# Reshaping a nanobody against a CdiI-domain protein

The target is a protein containing a CdiI immunity protein domain. The site is a mostly helical surface that mixes charged, polar and aromatic side chains.

Target sequence: MNQDYPELQQFLAGYFNQDWVHDYKNADDVIDFFISDVSADVLFEVQSELDRLIMTNKTEQELQDYLFADIGCYYYYLNEWKDARTWLKHVASTLKKQSFK

Starting nanobody: QVQLVESGGGLVQAGDSLRLSCAASGLTFSNALMGWFRQAPGREREFVASIDWNDSSTYGTDSVKGRFAISRDNAKNTMYLQMNSLKPEDTAVYYCAAEERLSSSKREVYWGQGTQVTVSS

Computed backbone of the complex, before any changes:
Amino acid sequence: MNQDYPELQQFLAGYFNQDWVHDYKNADDVIDFFISDVSADVLFEVQSELDRLIMTNKTEQELQDYLFADIGCYYYYLNEWKDARTWLKHVASTLKKQSFK
Amino acid sequence: QVQLVESGGGLVQAGDSLRLSCAASGLTFSNALMGWFRQAPGREREFVASIDWNDSSTYGTDSVKGRFAISRDNAKNTMYLQMNSLKPEDTAVYYCAAEERLSSSKREVYWGQGTQVTVSS
Repeated sequence: MNQDYPELQQFLAGYFNQDWVHDYKNADDVIDFFISDVSADVLFEVQSELDRLIMTNKTEQELQDYLFADIGCYYYYLNEWKDARTWLKHVASTLKKQSFK
Repeated sequence: QVQLVESGGGLVQAGDSLRLSCAASGLTFSNALMGWFRQAPGREREFVASIDWNDSSTYGTDSVKGRFAISRDNAKNTMYLQMNSLKPEDTAVYYCAAEERLSSSKREVYWGQGTQVTVSS
């Protein structure tokens, strides 16, 4: 369990698992399912932890290593996004937008 | 009973500014995620901006982010949308929305009636 970002890890590793491409057409569909699947408290904690990670001074290389190795996220965001922070900001925006659904 | 009441819409010219207000009652405003959505005729309702309990804002597009500013005043239970450099494409009914998390398994989403913004060229 990641001690700094436990709920974010459960989201990113659990929903972007090694088989995610077999269940979802794209990464945004994974995020949408997560929002529908979890409790309000979990969603709130993930948003808070995600905002904290985005605000760190980690470089792009440090964020990439952290997401793939420490968190265990299987989504290779560089196929669609210029860097990790850009994708993570998109995730944060999507979580908040979809919270009204 | 929760109520969200939008105001500040109107007819303006391209390049003008408008400030929308959303007065909220019947919920714990300081803990609510507050948002603005808009809907143009014949289009799907579109996310404009939100502001959370820590005053962290999120915008739907880079164009909106560069021109619009969302804010909140918890003492007045009011959220605002400052809209600058308005364009005809901003023409829509603007809706206030609130998400109140009541428990680990229960949340409620509330909507206002909307306020019309019309931007002429």

Both chains are numbered sequentially, with no antibody scheme, and residues belong to the binder unless marked as the target's. All structures and binding outcomes here are computed, and none is measured. Each design is built on and compared with the best so far, which I call the template.

## 1. Positions 53 and 101

We change W to Y at position 53 (CDR2) and R to Y at 101 (CDR3). The starting binder has no reliable pose, so neither has known contacts. The variant's predicted affinity is lower than the template's. Its placement is just as uncertain, so contacts cannot say why.

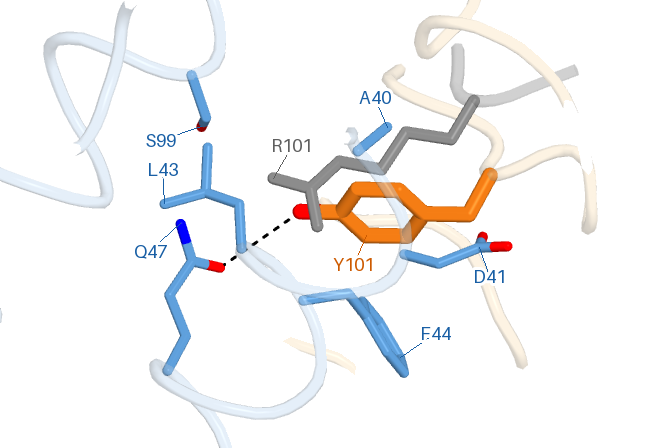
R to Y at 101 near target A40, D41, F44 and Q47, with old side chain gray, new orange and target residues blue. Only one of the repeated predictions is pictured each time, with dashes for its possible hydrogen bonds; the description keeps to bonds found in a majority of the models.

## 2. Position 33

Next is L to W at position 33 (CDR1), again with no known contacts. Under this change, modelled binding is worse. There is still no dependable pose to explain it, and the starting sequence remains the template.

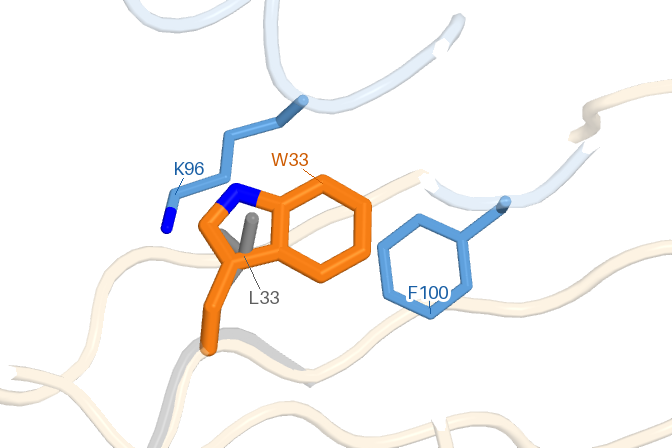
L to W at 33 near target K96 and F100, with the old binder laid onto the new pose.

## 3. Positions 99, 101 and 107

In CDR3 we change E to N at position 99, R to K at 101 and R to S at 107, none with an established partner. This variant is predicted to bind better and becomes the template.

A credible pose now appears. N99 hydrogen-bonds to the backbone of target S99 and packs against target F100. K101 forms a salt bridge with target D41 and lies against target F44, while S107 makes no lasting contact. Lysine plausibly suits this spot by offering both a charged tip and a nonpolar stem, though the three changes share the credit.

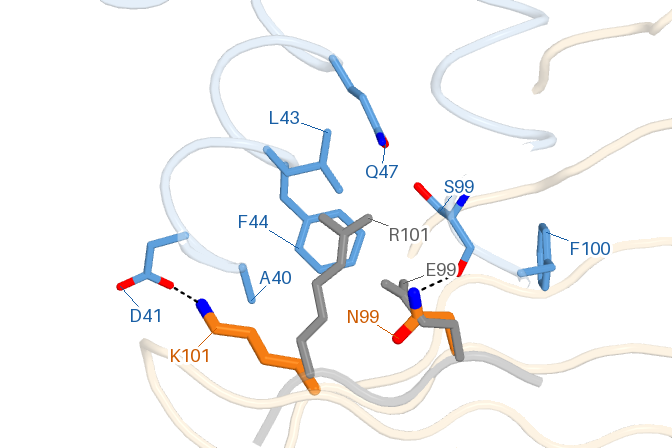
R to K at 101 and E to N at 99 near target D41, F44, S99 and F100.

## 4. Position 31

We change N to S at position 31 (CDR1), where asparagine has no consistent contact. Once this is made, the binder is expected to grip more tightly, so we keep it.

S31 only grazes target F44. However, N99 now packs on target F44 and K101 on target A40, while S50 loses its packing on target F100. The benefit may be indirect, with the smaller residue letting CDR3 settle.

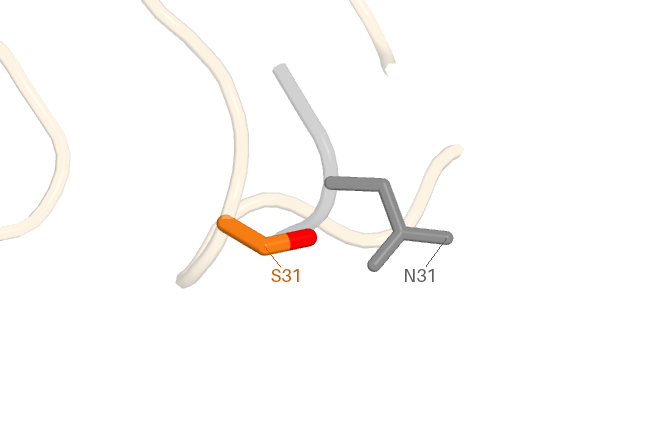
N to S at 31, with no target residue near enough to draw.

## 5. Positions 58, 104 and 107

The changes are T to I at position 58 (CDR2), S to I at 104 and S to Y at 107. T58 rests on target S93, S104 packs on target D41 with a backbone-to-backbone hydrogen bond, and S107 brushes target A40 and F44.

Judged against the template, predicted binding is greatly diminished, and the pose becomes unreliable. Larger, greasier side chains may not fit here, but no single change can be blamed.

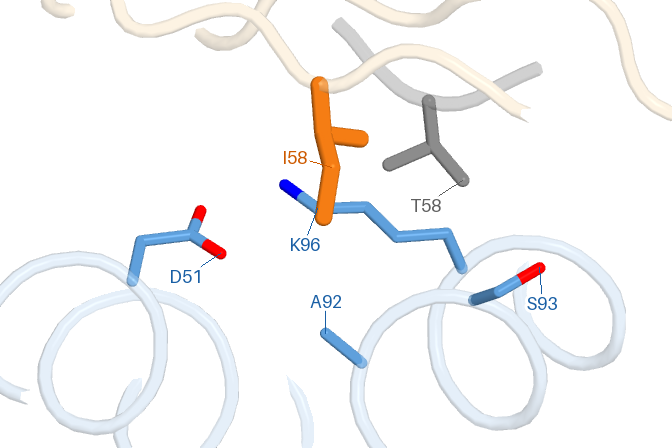
T to I at 58 near target D51, A92, S93 and K96.

## 6. Positions 56 and 104

We try S to H at position 56 (CDR2) and S to R at 104. S56 hydrogen-bonds to target D51, and S104 holds target D41 as before. In this binder, the pair reduces computed binding.

Both hydrogen bonds survive, H56 adds packing on target D51, and R104 adds a salt bridge to target D41. S50 also regains target F100. Yet N99 loses target F44 and K101 loses target A40, which may outweigh those gains.

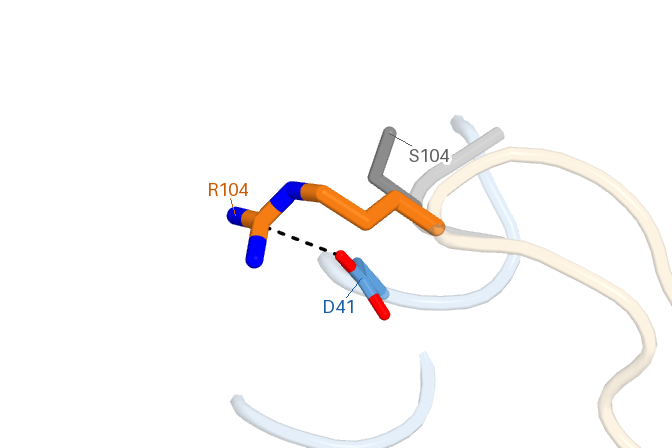
S to R at 104 beside target D41.

## 7. Positions 54 and 57

In CDR2 we change N to E at position 54 and S to I at 57. N54 skims target S48, and S57 has no regular partner. Predicted affinity is higher, making this the new template.

E54 hydrogen-bonds to target S48, presumably helped by its longer reach. Framework F47 gains packing on target K96, and S56 on target D51. I57 makes no stable contact, though an indirect contribution remains possible.

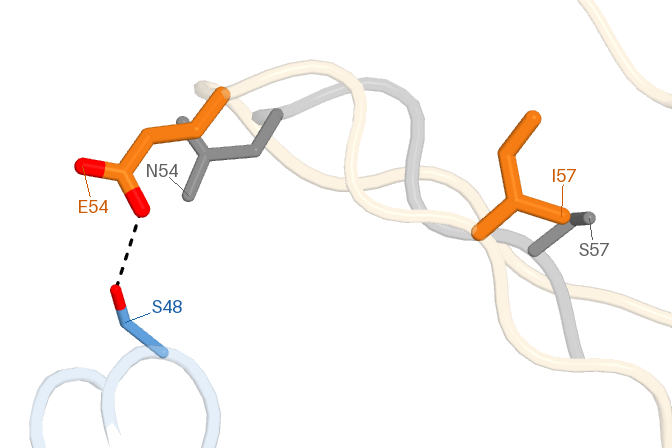
N to E at 54 and S to I at 57, with target S48.

## 8. Positions 103 and 107

Here we change S to E at position 103 and S to M at 107. Both serines lightly touch target A40, with S103 also near target D41 and S107 near target F44. Under these changes, modelled binding is much worse.

M107 packs on target A40, L43, F44 and S99, while E103 finds no partner. E54 loses its hydrogen bond, and S56 and N99 lose packing on target D51 and F44, respectively. Methionine may wedge the binder out of place, or glutamate may be repelled by target D41.

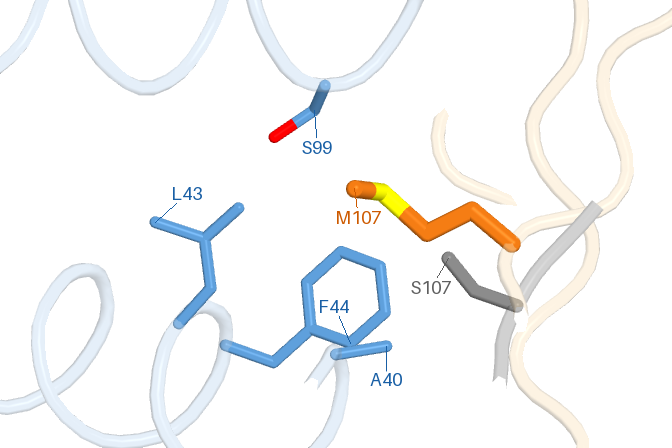
S to M at 107 among target A40, L43, F44 and S99.

## 9. Positions 54 and 58

We change E to R at position 54 and T to I at 58. E54 hydrogen-bonds to target S48, while T58 packs on target S93 and K96 and hydrogen-bonds to the latter. The variant is predicted to bind far worse.

R54 keeps its hydrogen bond but puts positive charge near target R52. I58 keeps the packing but, lacking a hydroxyl, loses the hydrogen bond. Target K96 gains a salt bridge to D52 and loses F47. Repulsion and the missing hydroxyl are both plausible costs.

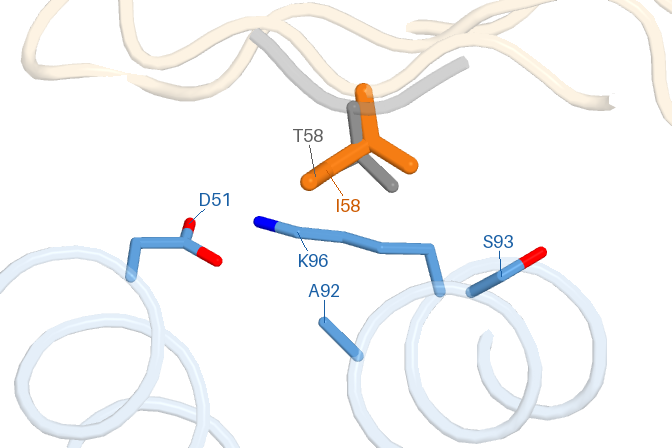
T to I at 58 beside target D51, A92, S93 and K96.

## 10. Positions 98, 99 and 107

These changes are A to V at position 98, N to G at 99 and S to R at 107. A98 grazes target F100, N99 packs on target F44 and F100 and bonds to the target S99 backbone, and S107 brushes target A40 and F44. Once they are made, the expected grip is far looser.

R107 takes over the bond to target S99, but G99 scarcely reaches either phenylalanine. V98 adds no packing, and framework W111 loses target F100. Replacing the hydrogen bond apparently cannot offset exposing those rings.

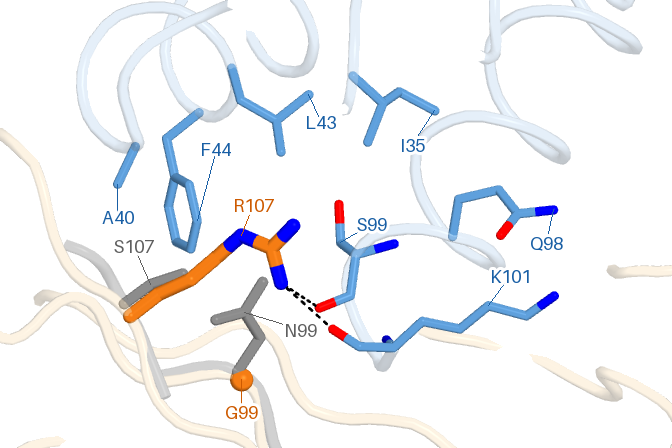
S to R at 107 and N to G at 99 near target A40, F44, S99 and K101.

## 11. Positions 99 and 109

We change N to E at position 99 and V to E at 109. Both old residues pack on target F100, and N99 also holds target F44 and S99. Against the template, predicted binding is sharply diminished.

No trustworthy pose remains. Burying carboxylates against aromatic rings is probably costly, which fits the uncertain pose of the starting binder, also carrying E99.

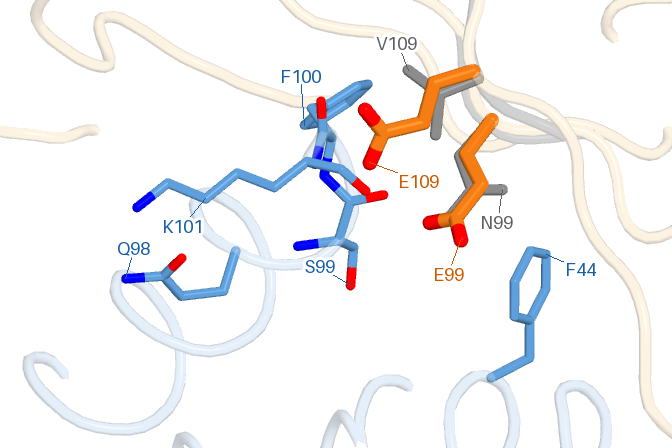
N to E at 99 and V to E at 109 near target F44, S99 and F100, with the variant laid onto the earlier pose.

## 12. Positions 50 and 59

In CDR2 we change S to T at position 50 and Y to F at 59. S50 just reaches target K96, and Y59 just reaches target S93. The pair boosts computed binding and is carried forward.

T50 packs on target F100, while F59 stays marginal. Threonine's extra methyl probably fills space beside the ring, although neither change is tested alone.

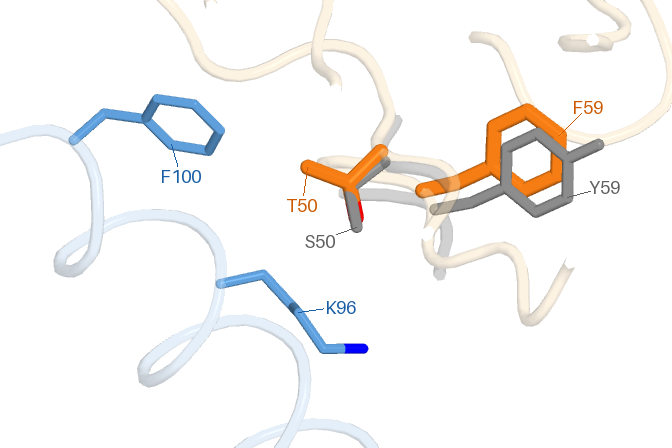
S to T at 50 and Y to F at 59, with target K96 and F100.

## 13. Positions 31, 99 and 109

We try S to M at position 31, N to Y at 99 and V to Q at 109. S31 grazes target F44, N99 holds target F44, S99 and F100, and V109 packs on target F100. Predicted affinity is far lower.

M31 stays peripheral, and Q109 keeps its packing and bonds to the backbone of target K101. Y99 packs on all three old partners but loses the hydrogen bond. T50 comes off target F100, and F47 and T58 stop packing on target K96, which pairs with D52. The added bulk may displace the binder.

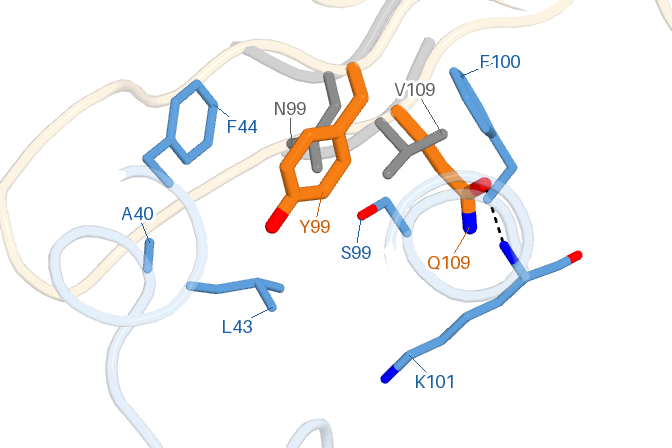
N to Y at 99 and V to Q at 109 near target F44, S99, F100 and K101.

## 14. Positions 53 and 56

We change W to L at position 53 and S to A at 56. W53 lies against target F44, and S56 packs on and hydrogen-bonds to target D51. Under this pair, modelled binding is much worse.

L53 still packs on target F44, and framework F37 gains target K97, but A56 hardly touches target D51. The lost hydroxyl and the smaller surface at 53 could both matter.

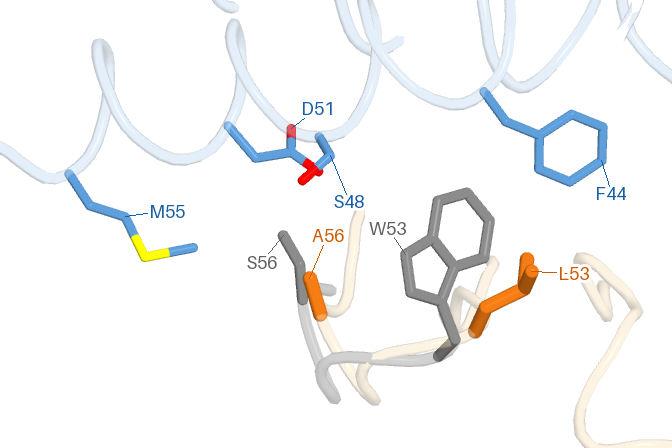
W to L at 53 and S to A at 56 near target F44, S48, D51 and M55.

## 15. Positions 56 and 58

Next come S to K at position 56 and T to D at 58, whose old side chains hydrogen-bond to target D51 and K96, respectively. This variant is predicted to bind far worse.

D58 forms a salt bridge with target K96 but leaves target S93. K56 packs on target D51 and M55 without a salt bridge. F47 loses target K96 and E54 loses its hydrogen bond, although K65 moves clear of like-charged target K89. Fit seems to matter more here than complementary charge.

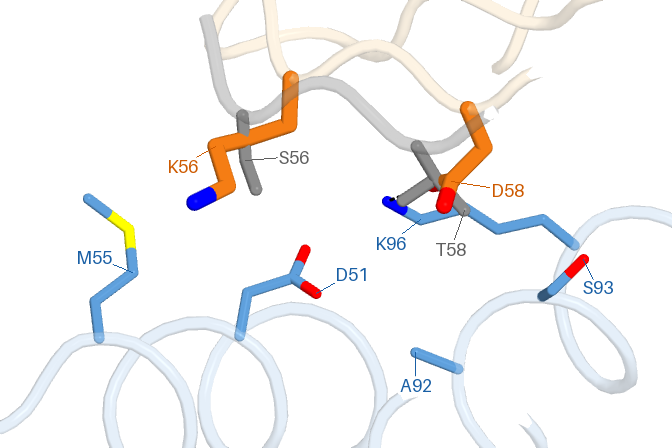
T to D at 58 and S to K at 56 near target D51, M55, S93 and K96.

## 16. Positions 101 and 104

We change K to V at position 101 and S to N at 104. K101 packs on target A40, D41 and F44 and forms the salt bridge, while S104 makes backbone hydrogen bonds with target A40 and D41. With both made, the expected grip is much looser.

The pose is no longer dependable. Valine has neither lysine's reach nor its charge, a likely cost, though N104 may contribute.

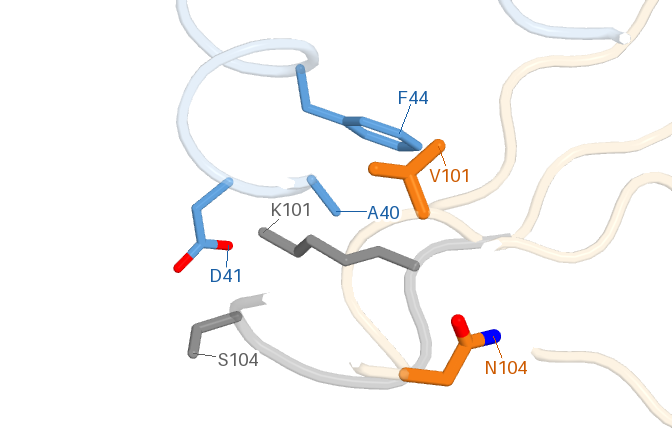
K to V at 101 and S to N at 104 near target A40, D41 and F44, with the variant laid onto the earlier pose.

## 17. Positions 52 and 107

We change D to Y at position 52 (CDR2) and S to P at 107. D52 sits near the like charge of target D51, and S107 brushes target A40 and F44. Compared with the template, predicted binding is greatly diminished.

No convincing pose emerges. Tyrosine may crowd the interface or proline may distort CDR3, hiding any benefit from removing the repulsion.

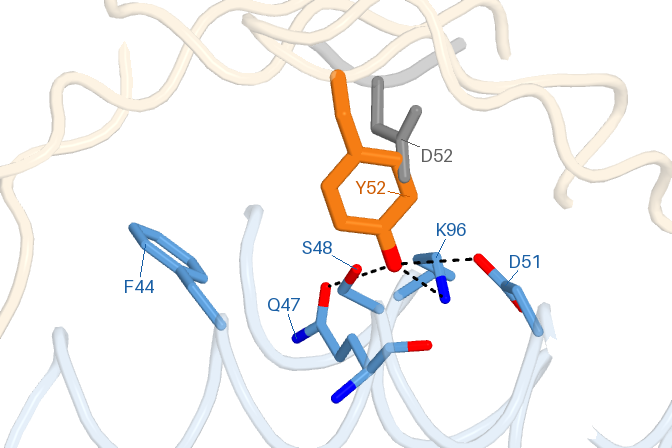
D to Y at 52 near target F44, Q47, S48, D51 and K96.

## 18. Position 104

We change S to R at position 104 alone. The serine packs on target D41 and makes backbone bonds with target A40 and D41. In this binder, the change reduces computed binding.

R104 keeps its contacts with target D41 and adds a salt bridge, but loses the backbone bond to target A40. As in design 6, the extra charge pair apparently fails to repay disturbing the fit near target A40.

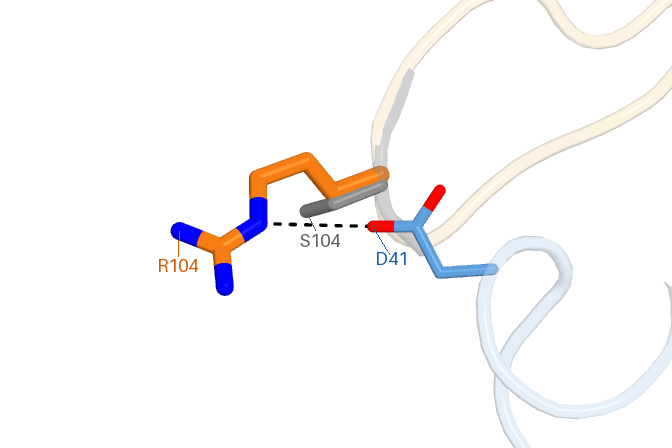
S to R at 104 next to target D41.

## What this target wants

The best overall is design 12, combining the changes from designs 3, 4, 7 and 12. It has a confidently modelled interface and is predicted to bind far better than the start.

Final nanobody: QVQLVESGGGLVQAGDSLRLSCAASGLTFSSALMGWFRQAPGREREFVATIDWEDSITFGTDSVKGRFAISRDNAKNTMYLQMNSLKPEDTAVYYCAANEKLSSSKSEVYWGQGTQVTVSS

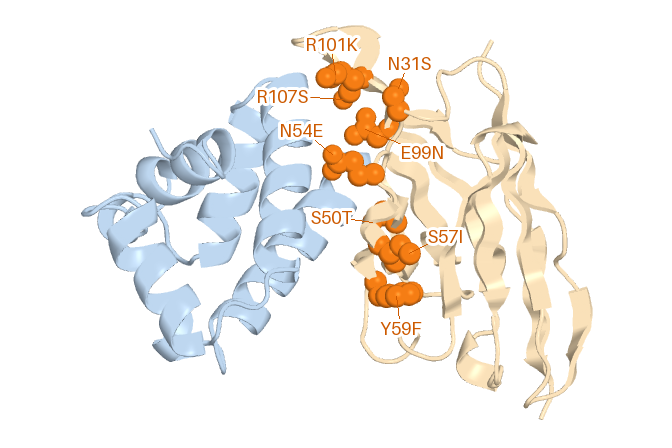
The final complex, with target pale blue, binder pale orange and side chains that differ from the start as orange spheres.

The predictions favor close, uncharged packing on the target's two exposed phenylalanines. L33, F37, T50, A97, V109 and W111 surround target F100, while W53 and K101 cover target F44. A compact amide at 99 touches both rings and bonds to the target S99 backbone.

Around that core, they favor lysine at 101 for target D41, serine at 104 for the neighboring backbone, glutamate at 54 for target S48, and small hydroxyl residues at 56 and 58 for target D51 and K96. F47 adds packing on target K96 and K97, and serine is preferred at 31 and 107.

They disfavor acids against target F100, positive charge near target R52, bulk at 107, and salt bridges gained at the expense of existing contacts. Most of these lessons come from combined changes, so they are less certain for any one position.